# Substitutions in a minibinder against a helix-turn-helix regulator

The target is a helix-turn-helix transcriptional regulator from Alphaproteobacteria.

Target sequence: MELTQELCKAARGLKQWSVKELAEASGLSVDTLRSFESGRTKRLSVGNQNAAVTAFEAAGIEFIPENGGGAGVRFSERGVDGQ

Starting binder: STAAERRQKNIELGVKEFLSNLKEAIAAGDKKKAIKLVKEFQRNVKVILKVVEILFANPKGKSKKEIALEAKQIKLLKSLQRFLAKLLKYVKAQ

Every structure and outcome here is a computed prediction, untested by experiment.

## A3V and E40R

The binder's Ala3, in helix 1, grazes target Glu57, and its Glu40, in helix 2, rests against target Asn48. Is a design with A3V and E40R better than, worse than or the same as the parent, the best design so far?

Far worse, by prediction, with no reliable bound structure. Reversing the charge beside Asn48 may be disruptive, but the two substitutions cannot be judged separately.

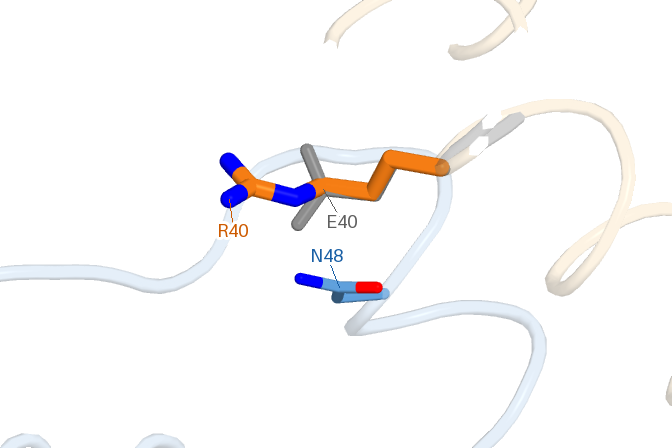
E40R near target Asn48, overlaid on the parent's pose, with the old side chain gray, the new one orange and target residues blue. Dashes in these pictures mark polar contacts in a single prediction; the text goes by what most predictions agree on, which may be fewer bonds.

## V51E

Val51, in binder helix 2, lies against target Thr54 and Ala58. Could V51E boost binding?

No, it is predicted to reduce binding sharply, and the model cannot place the binder with confidence. Glutamate probably fits poorly because it pushes a longer, charged side chain against a largely nonpolar patch.

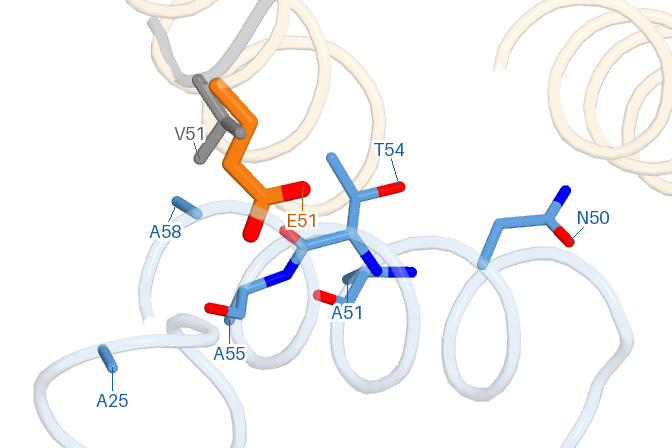
V51E overlaid on the parent's pose, near target Asn50, Ala51, Thr54 and Ala58.

## N10Q and A27K

In binder helix 1, Asn10 hydrogen-bonds through its backbone to target Asn50, while Ala27 has no lasting target contact. How does a design with N10Q and A27K compare with the parent?

It is predicted to outperform it and becomes the new parent. Gln10 packs against Asn50, and Lys27 stays off the interface. Binder Arg7 gains a hydrogen bond and packing with target Thr54, while binder Arg6 switches its salt bridge from Glu62 to Glu57. The longer glutamine may reseat the helix, though this pair alone cannot assign credit.

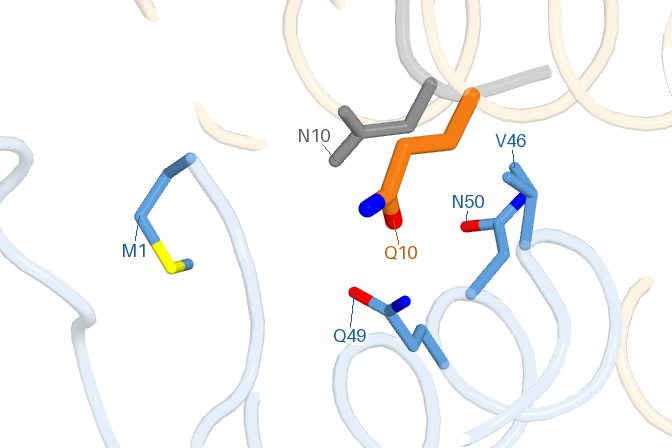
N10Q with target Met1, Val46, Gln49 and Asn50.

## Q10N

Binder Gln10 now leans on target Asn50. What happens to binding with Q10N, which restores asparagine and keeps Lys27?

Predicted binding gets weaker. The backbone hydrogen bond returns, but binder Arg7 lets go of Thr54 and Arg6 loses Glu57. This isolates position 10: glutamine's extra methylene appears to help, and it stays.

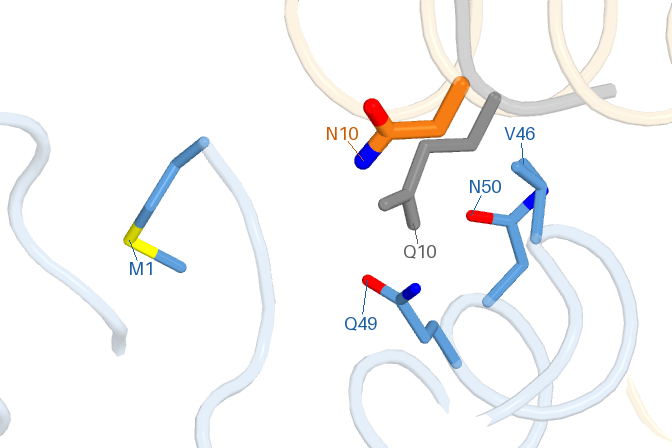
Q10N with target Met1, Val46, Gln49 and Asn50.

## K62R and E66D

Lys62, in a binder loop, brushes target Arg78, and Glu66, in binder helix 3, forms a salt bridge with it. Do K62R and E66D leave binding intact?

No, they severely impair modelled binding. Neither new residue holds a steady contact, and binder Arg7 again loses Thr54. Although both charges are conserved, aspartate may be too short to reach Arg78, or the bulkier Arg62 may interfere.

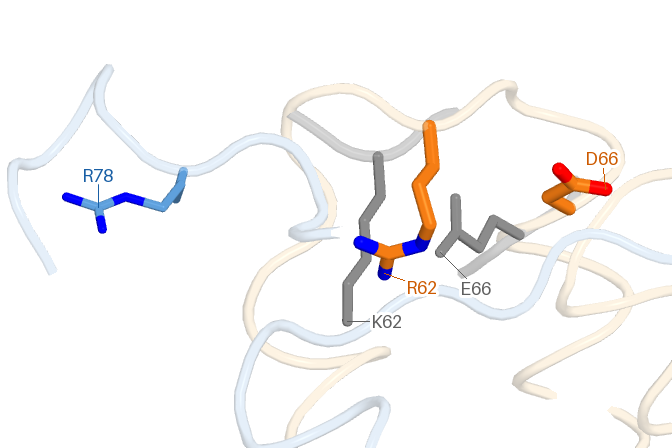
K62R and E66D with target Arg78.

## E17K and L55M

Glu17, in binder helix 1, packs against target Val46 and hydrogen-bonds to its backbone. Leu55, in helix 2, touches target Ala58. Does the design with E17K and L55M bind better, worse or the same?

Much worse, according to the model, which finds no convincing complex. Lysine cannot accept a backbone hydrogen bond as glutamate can, making it the likelier cause, though methionine may contribute.

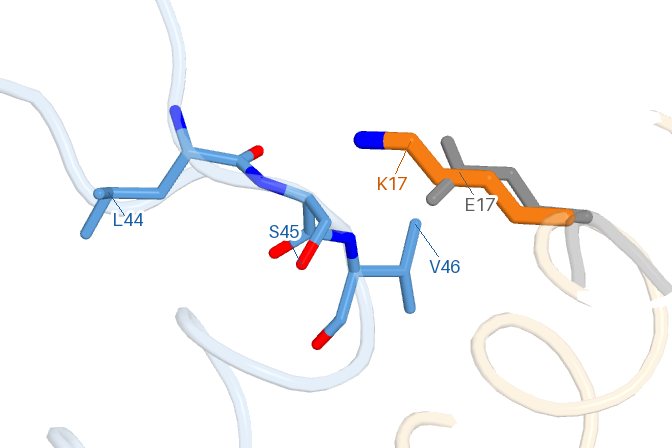
E17K overlaid on the parent's pose, beside target Leu44, Ser45 and Val46.

## V51G

In the parent, binder Val51 sits against target Thr54. Could V51G strengthen binding?

Yes, predicted binding rises, and this design becomes the parent. Gly51 only skims Thr54 and Ala58, but binder Val47 now packs against target Ala51, Ile48 against Thr54 and Arg6 against Pro65. Arg7 gives up Thr54, and Arg6 its bridge to Glu57. Glycine usually destabilizes a helix, yet removing the side chain may let the two surfaces settle closer, which would also explain glutamate's poor showing.

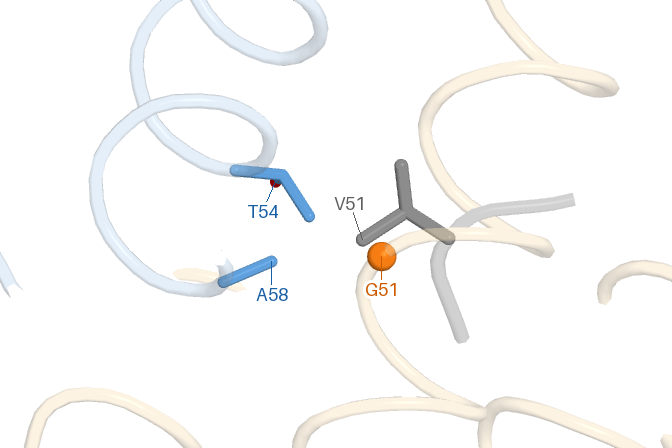
V51G with target Thr54 and Ala58.

## L55N

Binder Leu55 now covers target Glu57 and Ala58. How does L55N measure up against the parent?

It is expected to underperform, so leucine stays. Asn55 makes only glancing contact with either residue. A polar amide is probably a poor replacement for leucine against Ala58's methyl group and the hydrocarbon stem of Glu57.

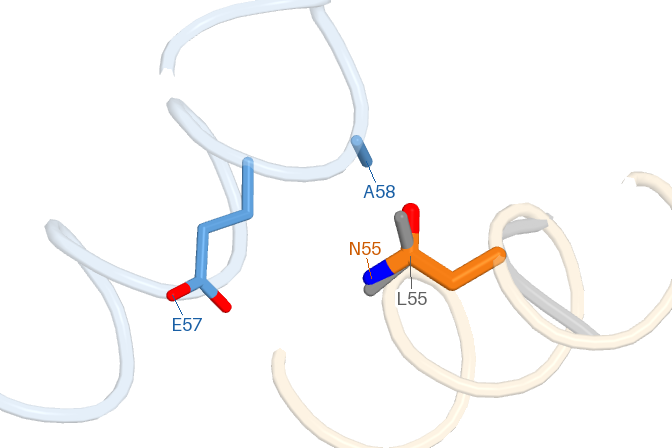
L55N with target Glu57 and Ala58.

## I48Q

Ile48, in binder helix 2, nestles against target Asn50, Ala51 and Thr54. What does I48Q do to binding?

Very little: the prediction is roughly unchanged, and the parent is kept. Gln48 retains only Asn50, but binder Gln10 trades packing for hydrogen bonds with that residue, and binder Arg43 bonds to the backbone of target Gly27. These polar gains may offset the lost packing.

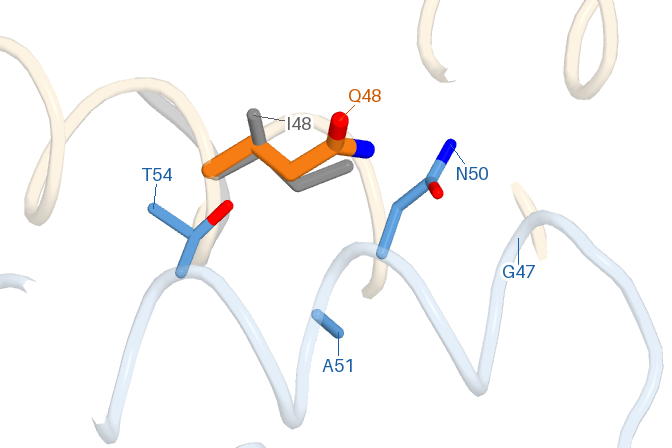
I48Q with target Gly47, Asn50, Ala51 and Thr54.

## E17F and L55F

Besides holding target Val46, binder Glu17 now forms a salt bridge with target Arg43. Binder Leu55 lies over Glu57 and Ala58. Does binding survive E17F and L55F?

No, it is predicted to suffer badly, and no dependable pose emerges. Phe17 can supply neither of glutamate's polar bonds, and either ring could crowd the interface.

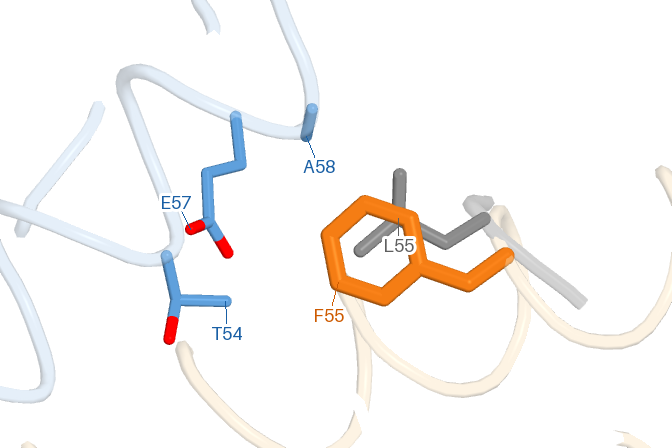
L55F with target Thr54, Glu57 and Ala58.

## R7K and E17L

In binder helix 1, Arg7 pairs with target Glu57, and Glu17 engages target Arg43 and Val46. Is the design with R7K and E17L better, worse or level?

Worse, in the prediction. Lys7 keeps the salt bridge and adds a hydrogen bond and packing with Thr54. Leu17 still touches Val46, joined by binder Leu13, but loses both polar bonds. Nonpolar packing seems not to replace the carboxylate, although both substitutions could matter.

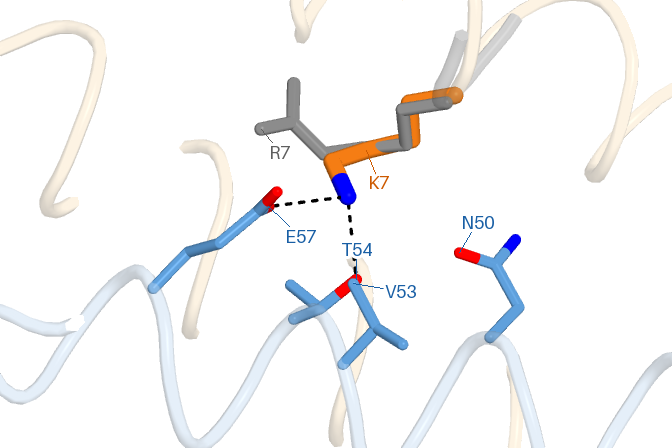
R7K with target Asn50, Val53, Thr54 and Glu57.

## R7I

Binder Arg7 offers its positive charge to target Glu57. Could R7I improve binding?

No, computed binding drops steeply. Ile7 hardly reaches Glu57. Binder Arg6 takes over the salt bridge but leaves target Phe63 and Pro65, so losing the charge at position 7 appears to cost its neighbor's contacts too.

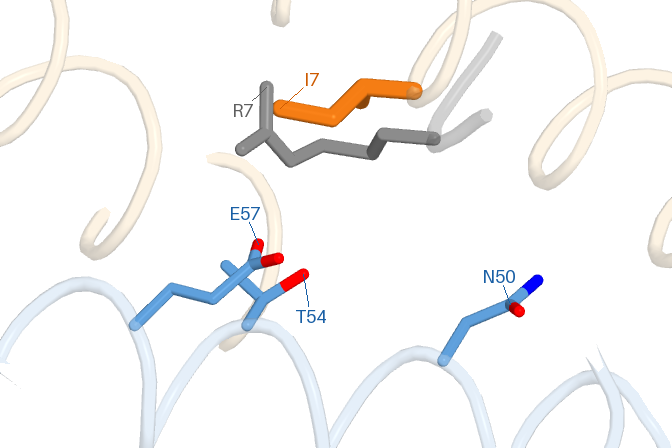
R7I with target Asn50, Thr54 and Glu57.

## R6A and L55Q

Arg6, in binder helix 1, hydrogen-bonds to the backbone of target Phe63, in a strand, and packs against Pro65, in a loop. Binder Leu55 contacts Glu57 and Ala58. How do R6A and L55Q fare against the parent?

The design is predicted to fall far short. Neither new residue keeps a steady contact, and the Arg7 bridge to target Glu57 disappears. Alanine probably lacks the reach and glutamine the nonpolar surface, but their shares of the loss are unknown.

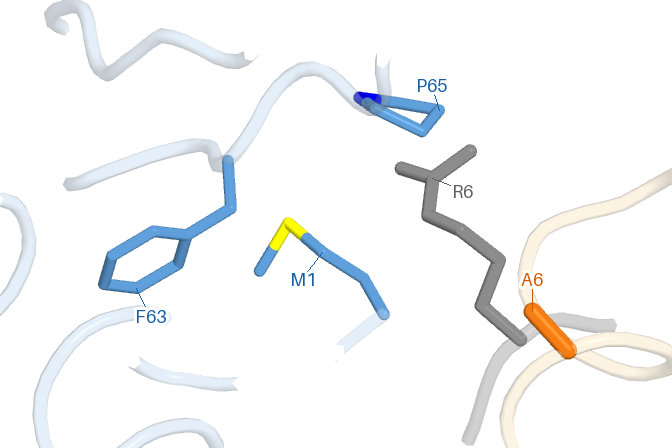
R6A with target Met1, Phe63 and Pro65.

## R7W and E17I

Binder Arg7 and Glu17 form salt bridges with target Glu57 and Arg43, respectively. What happens with R7W and E17I?

Predicted binding becomes far weaker, with no trustworthy placement of the binder. Uncharged side chains can form neither bridge, so helix 1 plausibly loses two anchors at once.

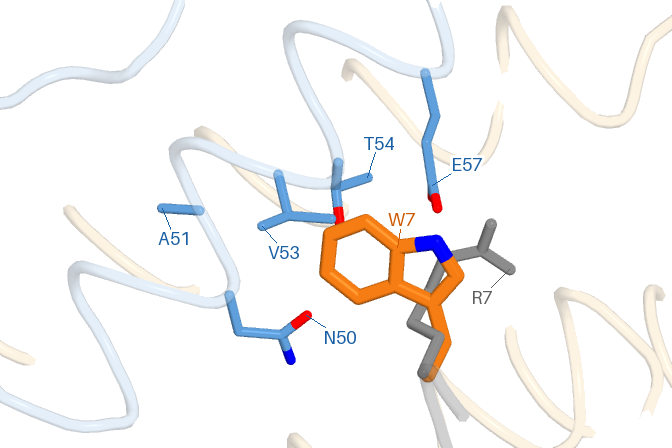
R7W overlaid on the parent's pose, near target Asn50, Thr54 and Glu57.

## R7K

The parent's Arg7 is bridged to target Glu57. Does R7K alone leave binding intact?

Yes, modelled binding is essentially untouched, and the parent stays. Lys7 preserves the bridge and hydrogen-bonds to Thr54, while binder Arg6 loses its bond to Phe63 and Leu55 its contact with Ala58. Either positive side chain seems to serve, which points to E17L as the cause of the decline when it accompanied R7K.

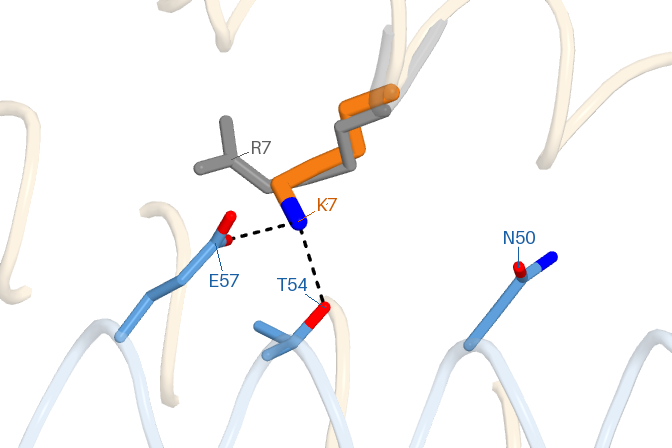
R7K with target Asn50, Thr54 and Glu57.

## R6I and K60R

Binder Arg6 holds target Phe63 and Pro65, while Lys60, in a binder loop, has no persistent partner. Is the design with R6I and K60R better, worse or the same?

About the same, by prediction, so neither is carried forward. Ile6 loses the hydrogen bond but keeps Pro65, Arg60 grazes target Val80, and binder Gln10 hydrogen-bonds to Asn50. Enough bulk to reach the proline may matter more than charge at position 6.

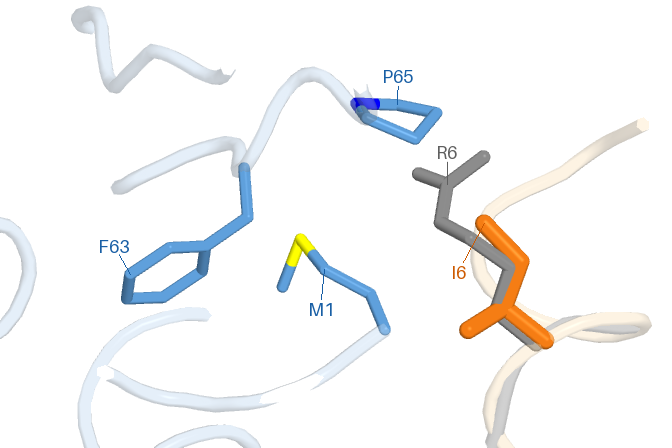
R6I with target Met1, Phe63 and Pro65.

## N44D

Asn44, in binder helix 2, packs against target Gly47 and hydrogen-bonds to Asn48. Could N44D boost binding?

No, it is expected to reduce binding greatly. Asp44 touches Gly47, Asn48 and Ala51 and bonds to the Asn48 backbone, so the contacts do not explain the drop. Burying a charge, or losing the amide's hydrogen-bond donor, may be responsible.

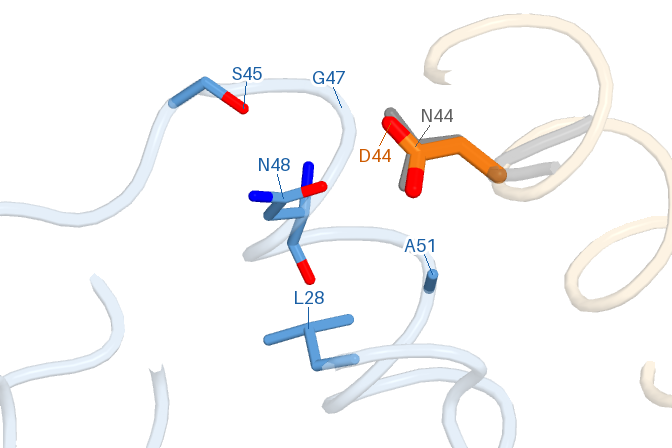
N44D with target Leu28, Ser45, Gly47, Asn48 and Ala51.

## What does this target want from a binder?

The best design carries N10Q, A27K and V51G. It is predicted to bind far better than the starting binder, with a confidently modelled interface.

Final binder: STAAERRQKQIELGVKEFLSNLKEAIKAGDKKKAIKLVKEFQRNVKVILKGVEILFANPKGKSKKEIALEAKQIKLLKSLQRFLAKLLKYVKAQ

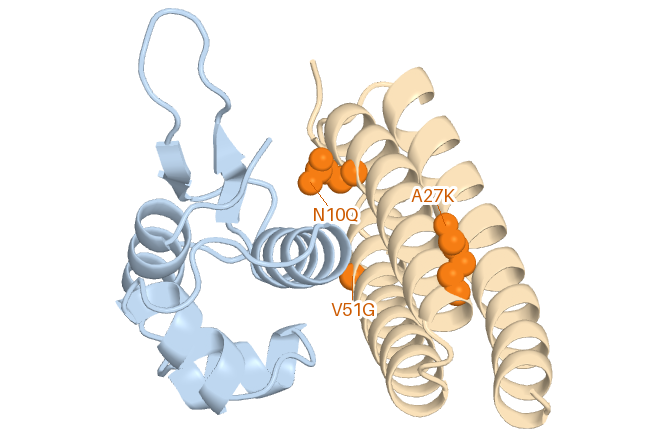
The final complex, with the target pale blue, the binder pale orange and side chains that differ from the start as orange spheres.

On binder helix 1, the predictions favor arginine or lysine at position 7 for target Glu57, glutamine at 10 against Asn50, and glutamate at 17 for Arg43 and the Val46 backbone. Position 6 appears to need enough side chain to reach Pro65. Lys27 shows no clear role.

On helix 2, they favor a neutral amide at 44 beside target Gly47 and Asn48, glycine at 51 facing Thr54, and leucine at 55 over Glu57 and Ala58. Binder Val47, Ile48 and Ile54 pack against the target around the glycine, and position 48 also tolerates glutamine.

The predictions argue against acidic residues at 44 or 51, polar amides at 55, losing the charge at 7, and changing 62 and 66 together. Every design that replaces Glu17 also fares worse, though each carries a second substitution.